# Editing a minibinder against 4-hydroxy-tetrahydrodipicolinate synthase

The target is 4-hydroxy-tetrahydrodipicolinate synthase from Methanopyrus kandleri.

Target sequence: MGFQIEGVIPALITPFTDDLKGINEEGLRENVSRLLEAGVHGVVPAGTTGESSTLSHAEHRRVIEIVVDEVNGKVPVIAGAGSNSTREALELSTYAEDVGADAILSVVPYYNKPPQEGLFIHFSKIAEAVECPIILYNVPSRTGCALEPETAAKLAEEYSHIVGVKEASGDLDVVQRFIEETPDDFILLSGVDELTLPILAVGGVGVISVTANVAPELMVEMYEAWKSGDVERARELHYELLPLHRALFTETNPIPVKAAVELVGMASSPPRPPLKEAREDTKELLRRELKKLGLLPEGG

Starting minibinder: SQDERDMWFLIGIWNLYREYLKVGRRIRRKRRAGEDDSADVARAREILRQMLALARHIEDPRSRRRAIKRDELLLGRL

Structure prediction before any mutation:
């Protein structure tokens, strides 16, 4: 299948060269190939976890090109293309579409804290600029303001290609309001790994996942167990994964997940400034949790 | 059942929509280069007509309306 937007969708890290001045293009391809082999249902390049805030526009375009090419139509590519500047969001969105992204992920503007009418204007202009599906991204802890479910509903009614939301408020009441107030075909994806199973239970369709970068098979198995009605297996996997989910957020994302990707033997790098390499106590915690799940390479 | 039937149509629509987007990228590239896009425009129009035909079979009224609205909007932009 793979053409509906659902299931386990890694928010890809971006591996940089050793000097952090370029994209490790071969490493990125290797990571995508590995995640596809694990059975993930889509990928998100150039989002928050992909360090979009420190990518130049040329690098942003190049990351998406590589991922589109490597995925080769097997699953949806949902490109991060949001900004707190409407002009910049239009530019990023149109060229994400131009390079072959199947959909875009558009974050609520951050720092400038638009009112709901401003959010409506912002996302309306994006919807008028692209033809591809748009997933809105609500993450108040990073943005300082929130997209209200009523505003999302108005956008979805006006623009049928605004197809869903990545919900990262951490609040199941908010999740349920999004589901209740939006059209039946408007999808909700968890933006919080810990809430994947609860969100599936209330009508969400999947997760845009940090954890799936390092534990893709386990995440996929949990989702597929839920889908097949094996609630007991899904719950078991939920609790097995929960310590790893928490470990990945002991520092600002993507600091810990980039360390975890390195530990599991996939292509990574430190993040770019103003972020920094994970603390040693974070790496020790990650090593322990990855070992419990059987995810460390032999000798690691 | 209605849910199973609608899912079959929605999957078909999604596959066509992805193809439409590929053709759209080709059209935009040709227009920037001053090249003839008439065959690709005809192909895009045909894809949208197929999507519209599938959308009319969706039994859930709200889902059907949204799919039709999208397809008609895209046709108008061509």
């Amino acid at each position: 299948m793979g053409f509906q937007i659902e299931g386990v969708i890694p928010a890809l890290i971006t591996p940089f060269t050793d000097d952090l001045k370029g994209i490790n293009e071969e490493g990125l391809r290797e990571n995508v190939s590995r995640l596809l082999e694990a059975g993930v249902h889509g990928v998100v390049p150039a989002g928050t976890t992909g360090e979009s805030s420190t990518l130049s526009h040329a690098e942003h375009r190049r990351v998406i090109e590589i991922v589109v090419d490597e995925v080769n139509g097997k699953v949806p590519v949902i490109a991060g293309a949001g900004s707190n500047s409407t002009r910049e969001a239009l530019e990023l969105s149109t060229y994400a579409e131009d390079v072959g992204a199947d959909a875009i992920l558009s974050v609520v503007p951050y720092y400038n804290k638009p009112p709901q009418e401003g959010l409506f204007i912002h996302f309306s202009k994006i919807a008028e600029a692209v033809e591809c599906p748009i997933i809105l991204y609500n993450v108040p802890s990073r943005t300082g303001c929130a997209l209200e479910p009523e505003t999302a509903a108005k956008l979805a009614e006006e623009y049928s290609h605004i197809v869903g939301v990545k919900e990262a408020s951490g609040d199941l009441d908010v999740v349920q309001r999004f589901i209740e107030e939006t059209p039946d075909d408007f999808i909700l994806l968890s933006g919080v790994d810990e809430l994947t199973l609860p969100i599936l239970a209330v009508g969400g369709v999947g997760v845009i996942s940090v954890t799936a970068n390092v534990a893709p098979e386990l995440m996929v198995e949990m989702y597929e167990a839920w889908k097949s009605g094996d609630v007991e297996r899904a719950r078991e996997l939920h609790y097995e994964l929960l310590p790893l989910h928490r470990a990945l957020f002991t520092e600002t994302n993507p600091i810990p997940v980039k360390a975890a990707v390195e530990l599991v033997g996939m292509a990574s790098s430190p993040p770019r400034p103003p972020l920094k390499e994970a603390r040693e106590d974070t790496k020790e915690l990650l090593r322990r949790e990855l070992k419990k799940l059987g995810l460390l390479p032999e000798g690691g | 059942s209605q849910d199973e039937r609608d899912m079959w149509f929605l999957i078909g629509i999604w596959n066509l929509y992805r193809e439409y987007l590929k053709v759209g990228r080709r059209i935009r590239r040709k227009r920037r280069a001053g090249e003839d896009d008439s065959a690709d425009v005809a192909r895009a129009r045909e894809i949208l007509r197929q999507m519209l035909a599938l959308a009319r079979h969706i039994e859930d009224p709200r889902s059907r309306r949204r799919a039709i609205k999208r397809d008609e909007l895209l046709l108008g932009r061509l």

Every structure and binding verdict here comes from computation, not from experiment.

## Step 1: What does D3K do?

Result: The edit is expected to help, and it joins the current lead. Neither aspartate nor lysine at this spot in the binder's first helix keeps a contact with the target, so contacts don't explain the gain. The charge reversal may suit the acidic binding site from a distance.

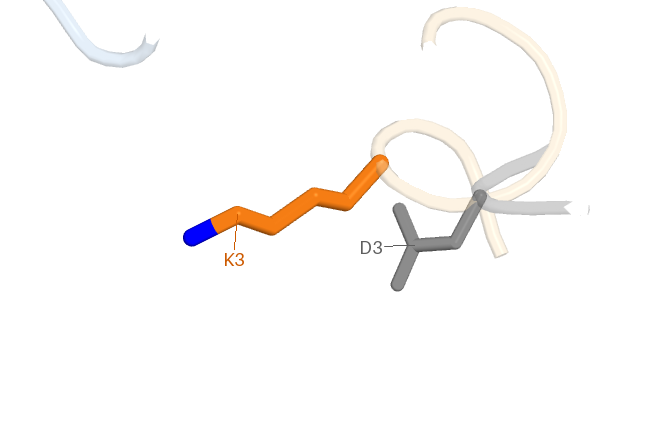
D3K, with the old side chain gray and the new one orange; target residues, blue in other close-ups, are too distant to draw. Dashes in these pictures mark polar contacts in a single prediction; the text follows the consensus of the predictions, so the two can differ.

## Step 2: How does L74E fare?

Result: It is expected to hurt badly, so leucine stays. In the binder's third helix, L74 rests against target E131, while the variant has no reliable bound pose. Glutamate probably gives up that packing and sets two negative charges side by side.

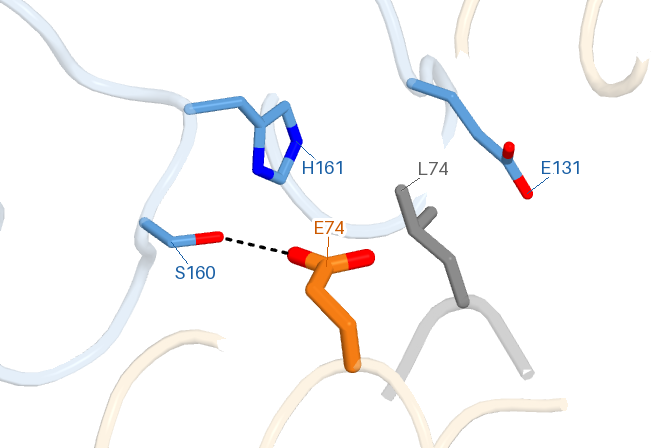
L74E beside target E131, S160 and H161.

## Step 3: What about N15D?

Result: No real change is expected, and the current lead keeps N15. This first-helix asparagine grazes target G2 and F3, whereas aspartate lies against target M1. Binder W14 gains contact with target V163, but binder K69 loses its hydrogen bond to the backbone of target E157. These changes may cancel out.

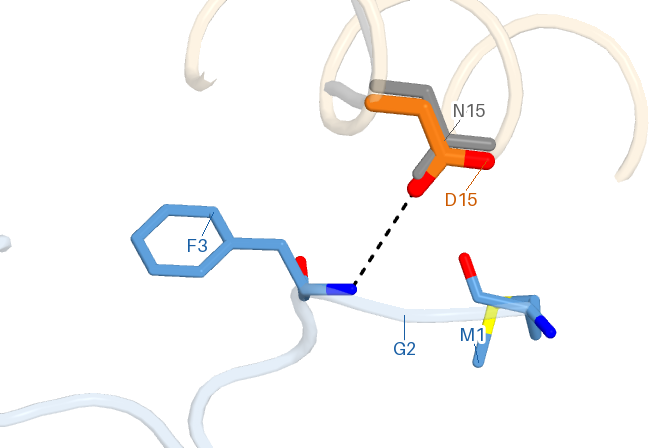
N15D with target M1, G2 and F3.

## Step 4: What happens with N15Y/R66T?

Result: The pair is expected to hurt severely and is dropped. The variant cannot be placed on the target with confidence.

Binder N15 has little contact to lose, but R66, in the third helix, has plenty. It hydrogen-bonds to the target backbone at A156, S160 and I162, packs against target P183 and forms a salt bridge with target D185. Short, uncharged threonine is unlikely to replace that network. R66T is thus the likelier cause, although neither edit is tested alone.

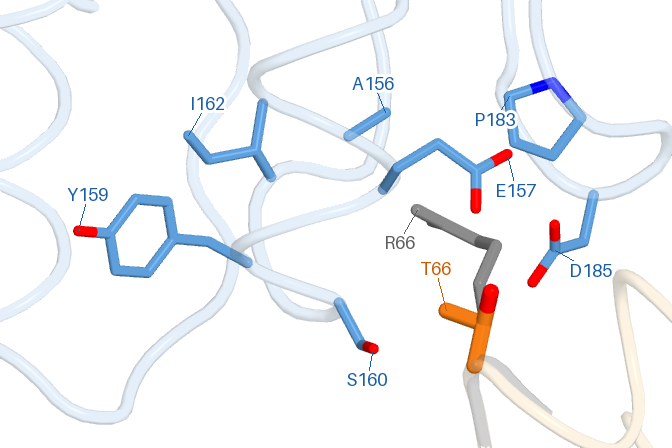
R66T laid onto the earlier pose, near target A156, S160, I162, P183 and D185.

## Step 5: Where does R77M land?

Result: This edit is expected to hurt a great deal, so R77 remains. Near the end of the binder's third helix, the arginine only brushes target E128, V130 and E131. Methionine packs against E131, while binder K69 loses its hydrogen bond to the backbone of target E158. Positive charge near these glutamates may matter more than the arginine's light contact suggests.

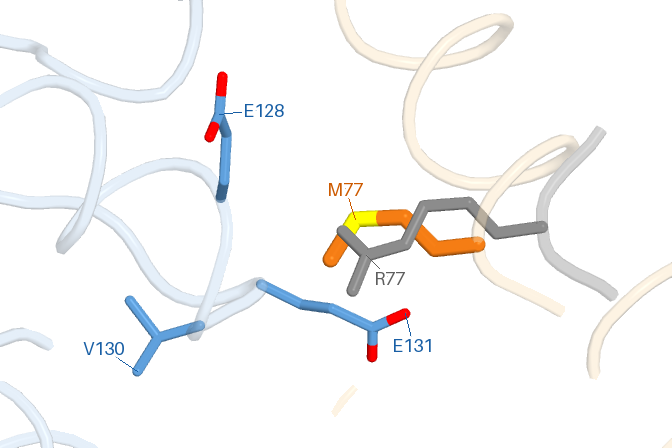
R77M alongside target E128, V130 and E131.

## Step 6: What is the effect of L74P?

Result: Proline is expected to hurt sharply, and the current lead stands. Where binder L74 sat against target E131, there is now no trustworthy pose. Proline lacks the backbone NH that helices use for hydrogen bonding, so it may distort the third helix as well as remove leucine's packing.

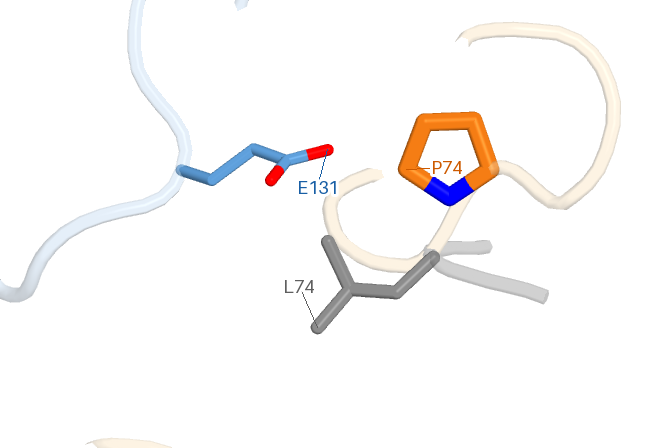
L74P laid onto the earlier pose, next to target E131.

## Step 7: How does L73F compare?

Result: L73F is expected to help and is carried forward with D3K. Leucine at this third-helix position makes no lasting target contact, but phenylalanine meets target H161. The larger, flat ring plausibly spans a gap and offers the histidine a good packing surface.

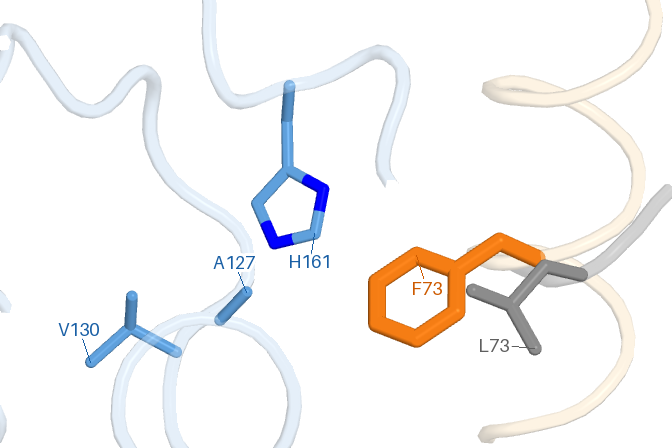
L73F with target A127, V130 and H161.

## Step 8: What does K69M do?

Result: The edit is expected to be roughly neutral and is not kept. From the binder's third helix, K69 hydrogen-bonds to the backbone of target E157 and E158. Methionine leans on E158 instead, and the backbone of binder R70 gains a hydrogen bond to target S160. The new contacts seem to offset the lost ones.

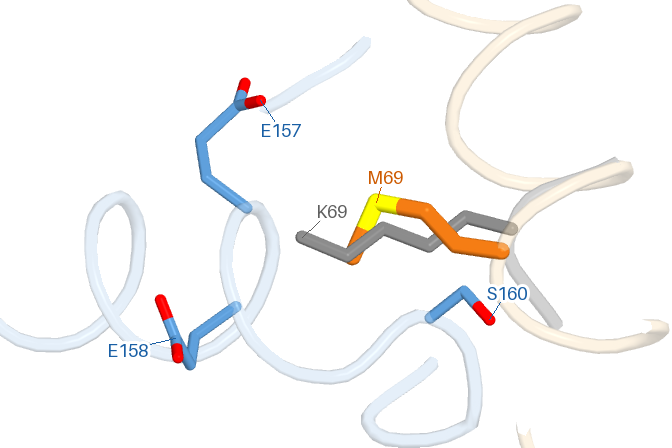
K69M near target E157, E158 and S160.

## Step 9: What comes of R66F/F73H?

Result: Together they are expected to hurt heavily, and both are discarded. No dependable pose emerges. Phenylalanine cannot reproduce binder R66's side-chain hydrogen bonds or its salt bridge to target D185, and F73H alters the ring that meets target H161. As in step 4, suspicion falls on losing R66, but the effects cannot be separated.

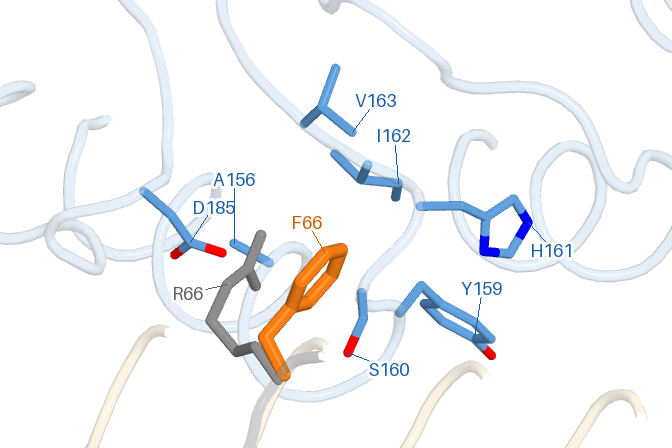
R66F laid onto the earlier pose, among target A156, S160, H161, I162 and D185.

## Step 10: How does S63V fare?

Result: Valine is expected to help, and it enters the current lead. Serine at this third-helix position hardly reaches target D185, whereas valine packs against both D184 and D185. Binder R62 also gains a hydrogen bond to the backbone of target E181. A little extra bulk appears to improve the fit, even against an acidic loop.

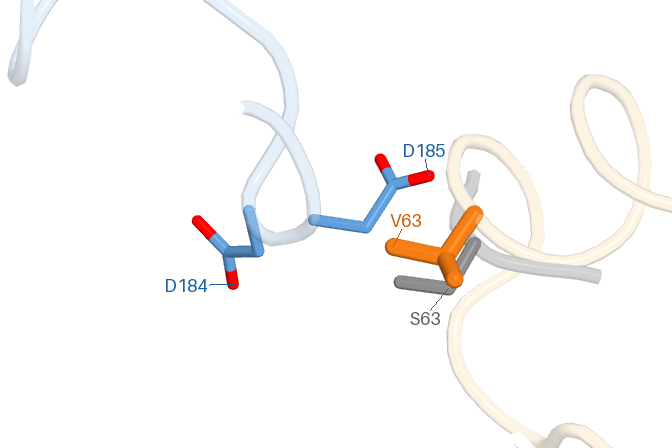
S63V beside target D184 and D185.

## Step 11: What about F73V?

Result: F73V is expected to hurt, so the ring stays. Like leucine before it, valine makes no stable contact, and the packing against target H161 disappears. Binder K69 and R77 lose hydrogen bonds to the target backbone at E157 and E128, respectively, and R77 stops packing against target E131. Phenylalanine may help seat this whole stretch of helix.

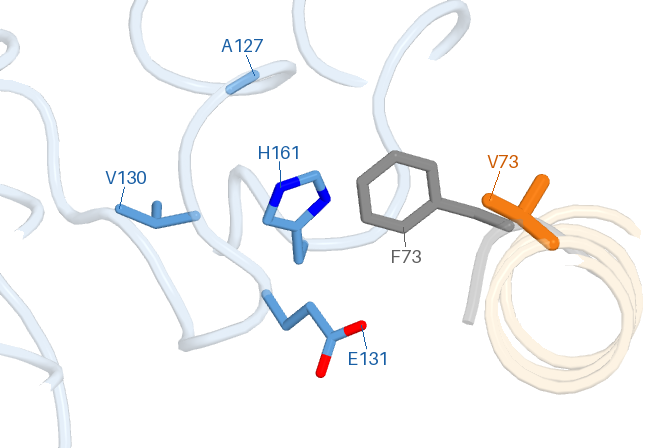
F73V with target A127, V130, E131 and H161.

## Step 12: What happens with W8P/R70L?

Result: The pair is expected to help, and the current lead takes both edits. Position 8, in the binder's first helix, has no persistent target contact before or after. In the third helix, R70 packs against target S160, while leucine only skims S160 and H161. Binder Y20 also loses its hydrogen bond and packing with target E131. These contacts don't explain the gain, and neither edit can be credited alone.

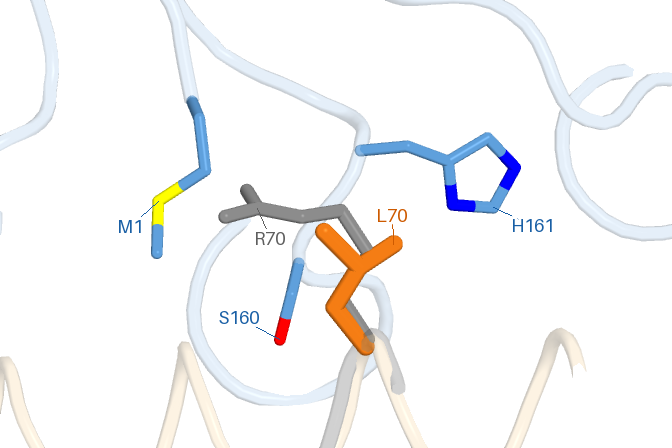
R70L near target M1, S160 and H161.

## Step 13: Where does R25N land?

Result: It is expected to hurt greatly, and R25 is retained. This first-helix arginine lies against target D98 and G100, but asparagine scarcely reaches E97 and D98. Binder W14 loses contact with target I5, and binder R62 loses its packing with target E157 and its hydrogen bond to the target backbone at E181. Arginine's length and charge probably both suit this acidic patch.

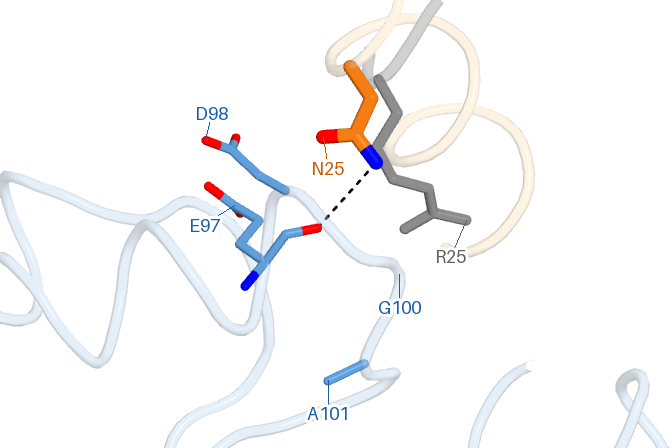
R25N with target E97, D98, G100 and A101.

## Step 14: How does Y17W compare?

Result: Tryptophan is expected to hurt badly, so the current lead keeps Y17. In the binder's first helix, tyrosine hydrogen-bonds to the backbone of target E131 and rests on target P133. Tryptophan packs against target F3, C132 and P133 but lacks that bond. The pose shifts, moving binder W14 from target Q4, I5 and P133 to G73, P76 and D102. Tyrosine's size and hydroxyl likely help hold the helix in register.

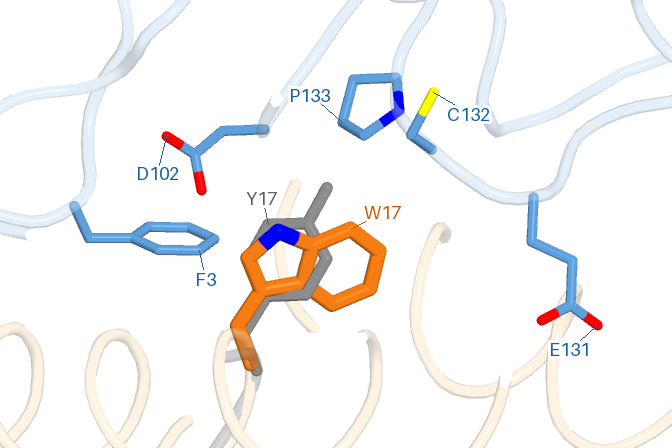
Y17W, with the old binder laid onto the new pose, near target F3, D102, E131, C132 and P133.

## The resulting design

The best design carries D3K/W8P/S63V/R70L/L73F and is predicted to bind far better than the start.

Final sequence: SQKERDMPFLIGIWNLYREYLKVGRRIRRKRRAGEDDSADVARAREILRQMLALARHIEDPRVRRRAIKLDEFLLGRL

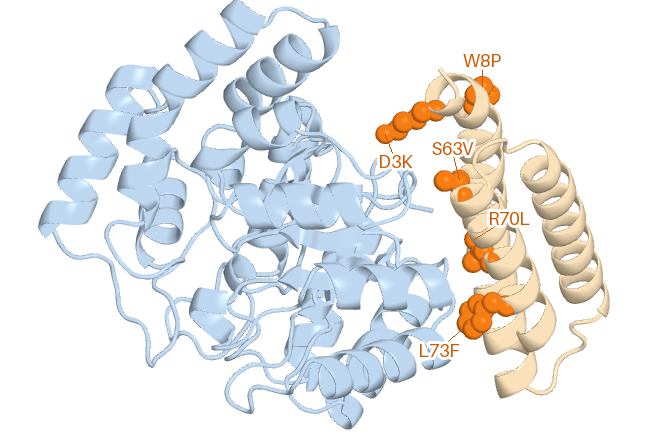
The final complex, with the target pale blue, the binder pale orange and side chains that differ from the start as orange spheres.

## What this target wants

The predictions favor long, positive side chains facing the target's acidic patches. Binder R25 and R77 are costly to replace, and R66 probably is too, although it changes only in paired edits. Binder R18, R28, R32, R62 and R65 add modelled salt bridges that no edit tests directly.

They also favor well-fitted packing: tyrosine at binder position 17 for target E131 and P133, valine at 63 for D184 and D185, phenylalanine at 73 for H161, and leucine at 74 for E131. Binder W14 and L21 add nonpolar contact around target P133 and C132, while positions 15 and 69 tolerate aspartate and methionine, respectively.

On the binder, the predictions argue against removing the key arginines, swapping Y17 for bulkier tryptophan, shrinking F73, or putting an acid or a proline at position 74.